# Substitutions in a minibinder against bacterial HU

The target was HU, a bacterial DNA-binding protein that helps compact the chromosome. The site was a largely hydrophobic surface formed by helices, strands and a loop bearing a tryptophan.

Target sequence: MKKLDFIKALANQLSMGQDVTGKFLDGAISLISSELKKGEEINITWFGVFKVSNRAARNGINPKTKEAIKIPASKSPAFKAWKTFKEAIK

Starting 92-residue minibinder: DEIDKAFPFLVKKSDKVIKKLEKNPGKRKLLVELITIFIELVMILIKVQKEAASSSDDDSSSSSSARRTARIAEIKKYIASLAEIIVKYIDQ

Predicted structure:
């Protein structure tokens, strides 16, 4: 399912205009991104938690040169589903 | 049902946040809070719709079926109105 198909399905399910639904989705994604950039979490009851996942620096091997390298610490966005959401998709 | 009791609470909570947002239209934290409540209301709607579909064979009362239909319509109407308010302030 592509983004446009998702917007159409959501608009239909909620009996809302597609334009309003599209603007809502884009705005919600932008706001979630800005909160995570600030290091904040977004906990949504019965659904899940948007959060930042931190990975510690570690040692590795360059697969091309076979030499030891240091892999720096990194951040990535993550989502942890609530039990109620996990149950909803069974 | 505890999720059914959450609907009037979330309506009251969202109304308070909307009033604050009207006074502070650029305060993005209030928009995040409204989006959180919107998704919580959608989770309520999914639960209520799933229960209505499951109980159709067990429920012979027309007034009970009408109450379930009215509840779903009420939740959908509020969710749609909340989404329109959120979009209004996203463009600020």
């Amino acid at each position: 399912m592509k983004k446009l198909d998702f917007i159409k399905a959501l608009a239909n399910q909620l009996s809302m205009g597609q334009d309003v639904t599209g603007k809502f989705l884009d705005g919600a994604i932008s706001l979630i991104s800005s909160e995570l950039k600030k290091g904040e979490e977004i906990n949504i009851t019965w659904f899940g938690v948007f959060k930042v996942s931190n990975r510690a620096a570690r040692n590795g091997i360059n697969p091309k040169t076979k030499e030891a390298i240091k892999i720096p610490a990194s951040k990535s966005p993550a989502f942890k589903a609530w039990k109620t959401f996990k149950e909803a998709i069974k | 049902d505890e999720i059914d009791k959450a609907f009037p609470f979330l309506v009251k909570k969202s109304d308070k946040v909307i009033k604050k947002l009207e006074k502070n239209p650029g305060k993005r934290k209030l928009l995040v809070e409204l989006i959180t409540i919107f998704i919580e209301l959608v989770m309520i709607l999914i639960k209520v719709q799933k229960e209505a579909a499951s109980s159709s064979d067990d429920d012979s009362s027309s007034s009970s079926s009408a109450r379930r239909t009215a509840r779903i319509a009420e939740i959908k109407k509020y969710i749609a109105s909340l989404a329109e308010i959120i979009v209004k302030y996203i463009d600020q």

The binder's first helix met target Trp46, its second ran across target Leu31, Ile44 and Phe47, and its third covered target Leu14, Met16 and Phe24. All structures and effects on binding were computational predictions, not measurements. Each mutant was compared with the best design so far, the reference, and its substitutions were carried forward only if it scored higher.

## 1. A6N and E40L

With A6N and E40L, the mutant scored below the starting reference. Binder Asn6 still touched target Trp46, but Leu40 lost the glutamate's hydrogen bonds to target Thr45 and its contact with target Ile44. Leaving that loop without a polar partner may have been costly.

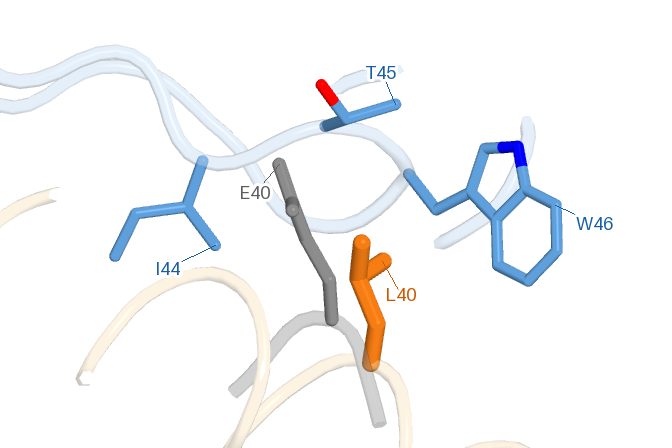
E40L beside target Ile44, Thr45 and Trp46, with the old side chain gray, the new one orange and target residues blue. Here and below, any dashes link polar atoms that lie close in one sampled model; the text counts only contacts that most of the models share.

## 2. L31K and I44M

Predicted affinity decreased with L31K and I44M. On the binder's second helix, Leu31 had rested against the target's own Leu31, and Ile44 against target Trp46. Both replacements only grazed those partners, suggesting that the branched side chains fitted better than longer, flexible ones.

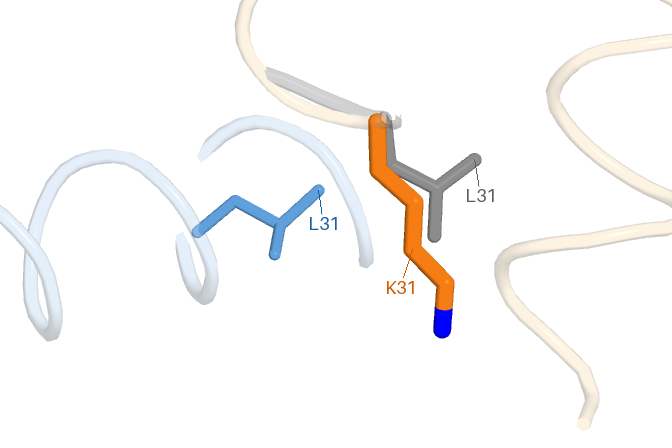
Binder L31K beside target Leu31.

## 3. E40S and A83I

The mutant carrying E40S and A83I scored far above the reference and replaced it. Binder Ser40 kept the hydrogen bond to the backbone of target Thr45, though not to its side chain. On the third helix, Ile83 reached target Phe24 as well as Met16, which alanine already touched. Filling that hydrophobic space plausibly helped, although the substitutions were not tested separately.

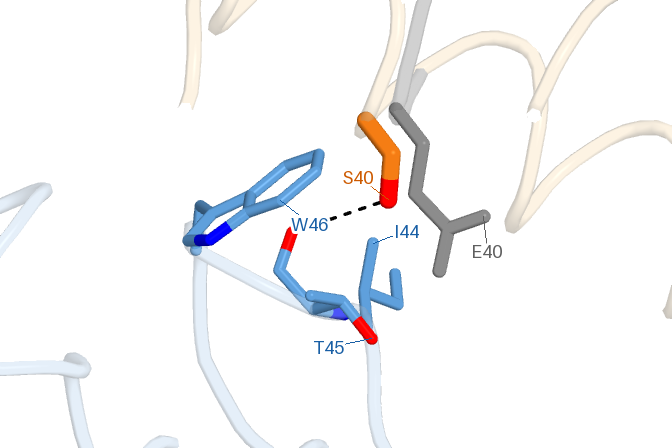
E40S with target Ile44, Thr45 and Trp46.

## 4. I35V and V87I

Together, I35V and V87I decreased predicted affinity sharply. Binder Ile35 had nestled against target Ala28 and Leu31, which the shorter valine hardly reached. Binder Ile87 retained target Val20, Lys23 and Phe24, but other third-helix contacts with target Leu14 and Met16 disappeared. The added bulk may have shifted that helix.

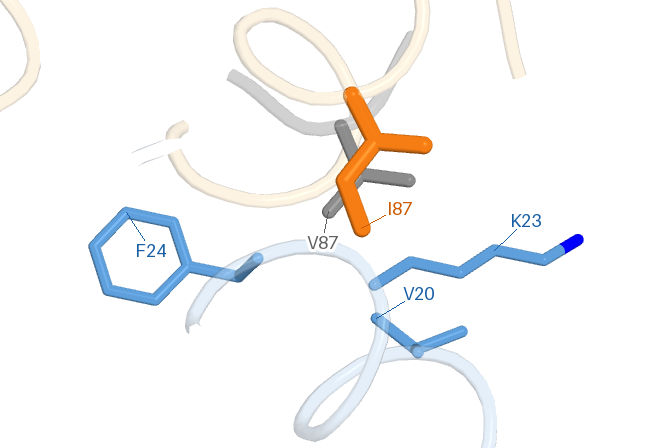
V87I with target Val20, Lys23 and Phe24.

## 5. A6V and K29Q

A6V with K29Q scored below the reference. Binder Val6 lay against target Trp46, as alanine had, while Gln29 brushed target Glu35 where lysine had had no consistent partner. These small differences did not explain the decline.

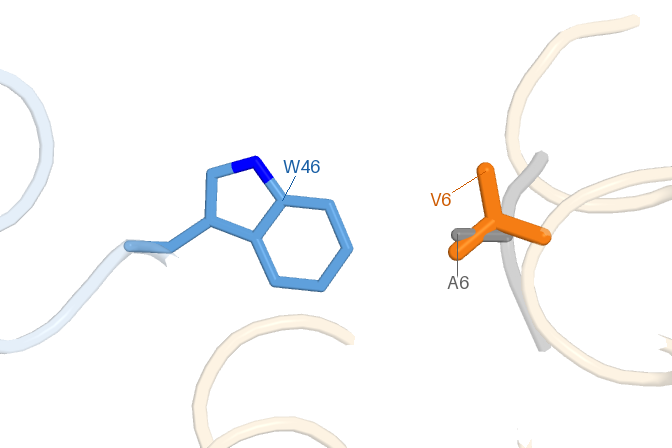
A6V beside target Trp46.

## 6. A80R and V87F

A large decrease in predicted affinity followed A80R and V87F. The binder could no longer be placed reliably, so the new contacts were unknown. Its Ala80 and Val87 had sat directly against target Met16 and the Val20 patch, respectively, and much larger side chains probably lacked room at one or both positions.

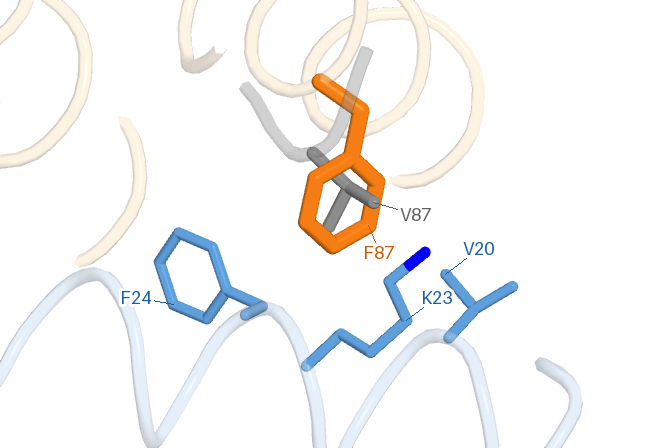
V87F with target Val20, Lys23 and Phe24.

## 7. K29R and I83P

Introducing K29R and I83P put the mutant below the reference. Binder Arg29 found no lasting partner. Pro83 still touched target Met16 and Phe24, but binder Lys76 and Glu84 lost their packing against the target. Proline lacks a backbone amide hydrogen and may have distorted the third helix.

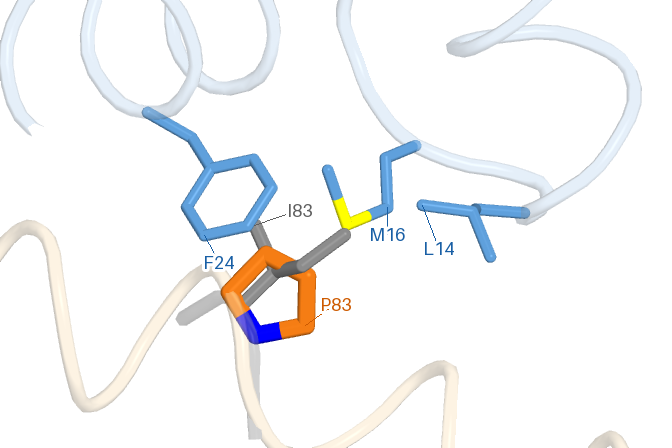
I83P among target Leu14, Met16 and Phe24.

## 8. I3M and A6F

Predicted affinity increased with I3M and A6F, and this mutant became the reference. Both first-helix positions stayed against target Trp46, and binder Met3 also reached target Thr84. Methionine's reach or phenylalanine's broad aromatic face could have improved the packing around the tryptophan.

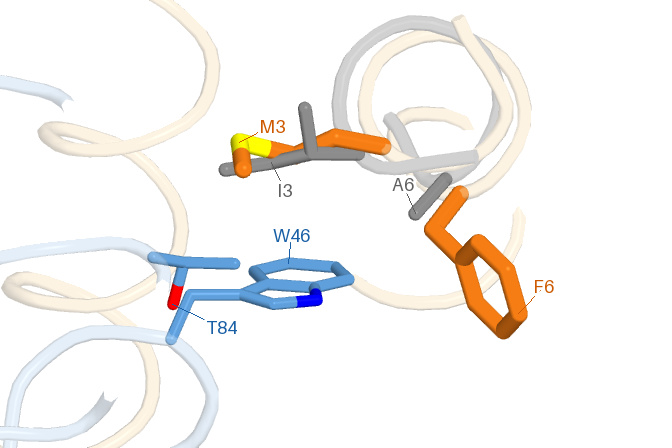
I3M and A6F with target Trp46 and Thr84.

## 9. K47M and A80K

K47M plus A80K scored below the new reference. Binder position 47 made no persistent target contact with either residue. Lys80 kept alanine's contact with target Met16 and added a hydrogen bond to the backbone of target Ser15, while binder Leu10 lost target Trp46. The new bond apparently did not offset the pair's costs.

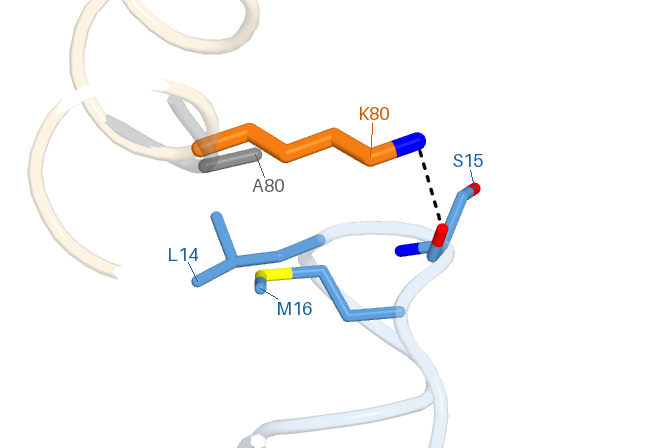
A80K beside target Leu14, Ser15 and Met16.

## 10. S40Y and Q49L

S40Y and Q49L left the mutant far below the reference. Binder position 49 only skimmed target Gln13, before and after. Tyr40 hydrogen-bonded to both backbone and side chain of target Thr45, but lost serine's contact with target Trp46. Binder Leu10 also left that tryptophan, and a salt bridge from binder Lys29 to target Glu35 broke, suggesting that the large ring displaced the surrounding interface.

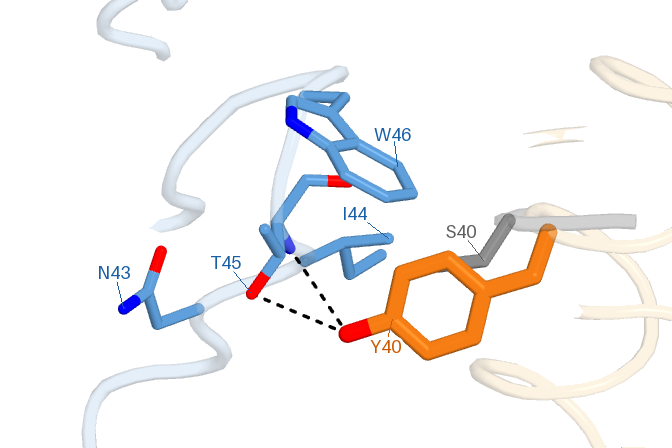
S40Y with target Asn43, Ile44, Thr45 and Trp46.

## 11. F6A and S40E

Restoring two starting residues through F6A and S40E left predicted affinity about the same, so the reference stood. Binder Ala6 still touched target Trp46, and Glu40 again made both kinds of hydrogen bond to target Thr45. This pointed to binder Met3 and Ile83 as the likelier sources of the earlier gains, although the reversions could have offset each other.

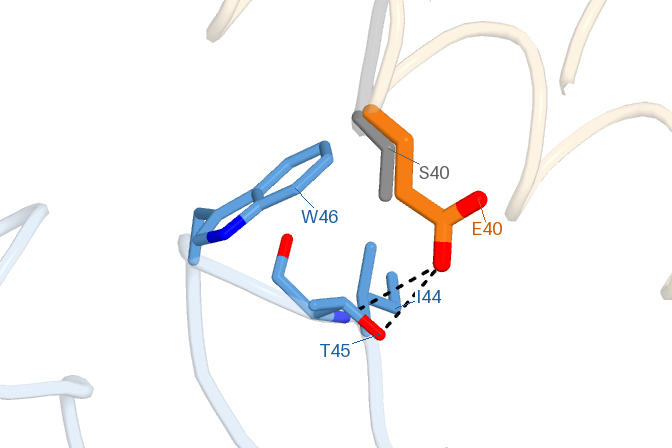
S40E beside target Ile44, Thr45 and Trp46.

## 12. R28L and K76Y

Predicted affinity decreased steeply with R28L and K76Y. Binder Arg28 had been in marginal contact with target Leu31, while Lys76 had leaned on target Leu14. No dependable binding arrangement emerged for the mutant, so the cause remained unclear.

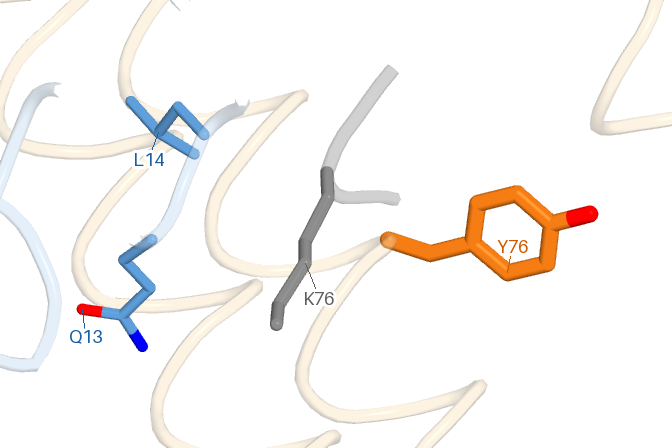
K76Y, overlaid on the reference's pose, near target Gln13 and Leu14.

## 13. K13R and I35V

The K13R and I35V mutant scored about level with the reference and was not kept. Neither residue at binder position 13 engaged the target consistently, and Val35 held target Ala28 while losing target Leu31. Valine's tolerance here cast suspicion on V87I in mutant 4, though the backgrounds differed.

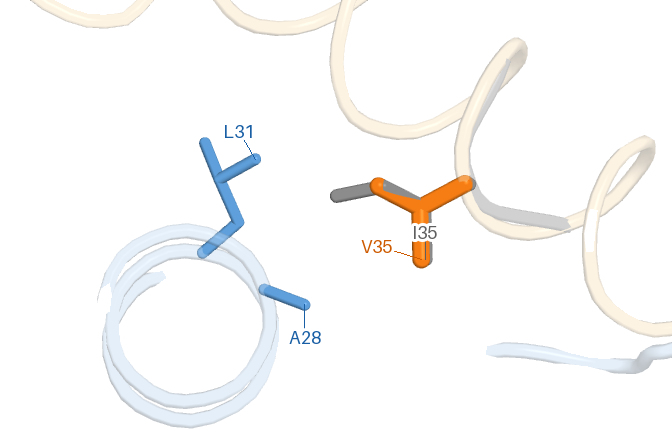
I35V with target Ala28 and Leu31.

## 14. L31Y and K50R

Combining L31Y with K50R greatly decreased predicted affinity. Binder Arg50 gained hydrogen bonds to the backbone of target Glu87 and Ala88, but Tyr31 scarcely met target Leu31. As in mutant 2, losing the leucine-to-leucine packing was a plausible cause, though not an isolated one.

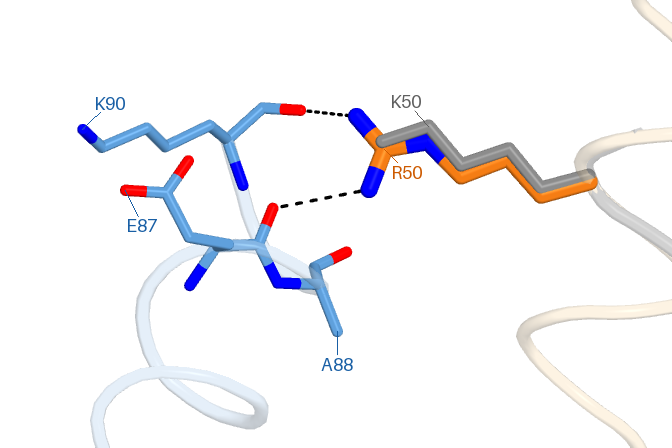
K50R near target Glu87, Ala88 and Lys90.

## 15. F38Y and I83Y

With F38Y and I83Y, the design scored far below the reference. Binder Phe38 and Ile83 had both pressed against target Phe24, but the mutant's placement was too uncertain to assign contacts. Extra bulk and hydroxyl groups probably suited that hydrophobic patch poorly.

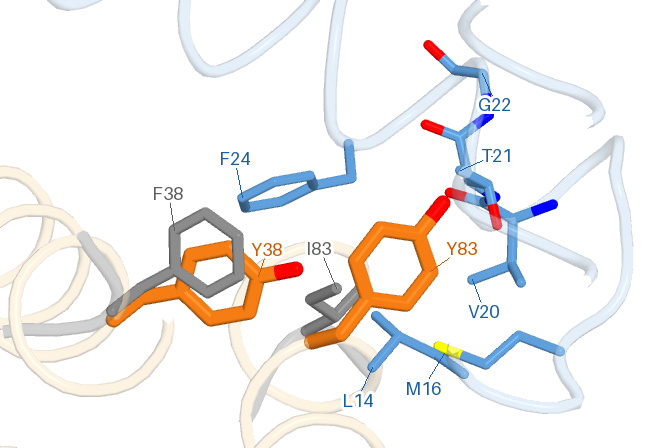
I83Y and F38Y, overlaid on the reference's pose, near target Leu14, Met16, Val20 and Phe24.

## 16. E84Y and I86V

E84Y and I86V made little difference to predicted affinity and were not retained. Binder Tyr84 added target Val20 to its Met16 contact, and Val86 still reached target Phe24. The salt bridge between binder Lys29 and target Glu35 was lost, so small gains and losses may have cancelled.

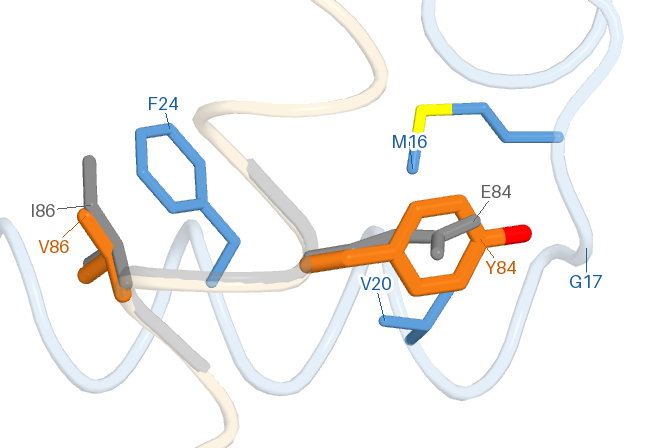
E84Y and I86V with target Met16, Gly17, Val20 and Phe24.

## The best design and what HU favored

Mutant 8 was the best overall. It carried I3M, A6F, E40S and A83I, scored far above the start and had a confidently predicted interface.

Final sequence: DEMDKFFPFLVKKSDKVIKKLEKNPGKRKLLVELITIFISLVMILIKVQKEAASSSDDDSSSSSSARRTARIAEIKKYIASLIEIIVKYIDQ

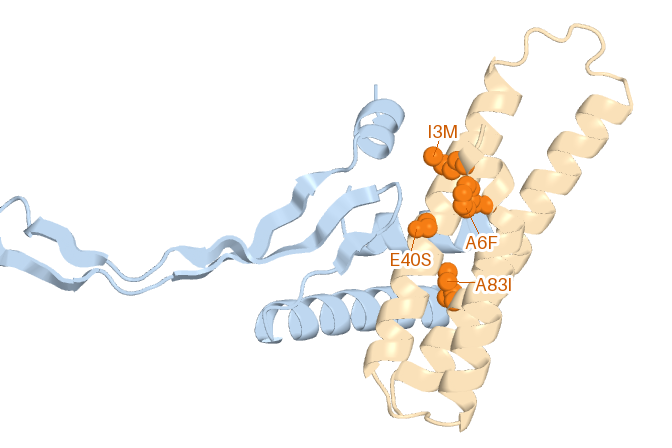
The final complex, with the target pale blue, the binder pale orange and side chains differing from the start as orange spheres.

The predictions favored closely fitted hydrophobic side chains on all three binder helices. Binder Met3, Phe6, Leu10, Met43 and Ile44 gathered around target Trp46. Binder Leu31, Val32 and Ile35 covered target Leu31, while binder Ile39 met target Ile44 and Phe47. Binder Phe38, Ile83, Ile86 and Val87 surrounded target Phe24, with Ile83 also spanning to target Met16. At binder position 40, the favored designs offered serine or glutamate to the backbone of target Thr45.

With the caveat that substitutions came in pairs, the predictions argued against enlarging binder Ala80 or Val87, replacing binder Leu31 with lysine or tyrosine, placing proline or tyrosine at position 83, and placing leucine or tyrosine at position 40. They favored preserving snug nonpolar packing over adding hydrogen bonds at the rim.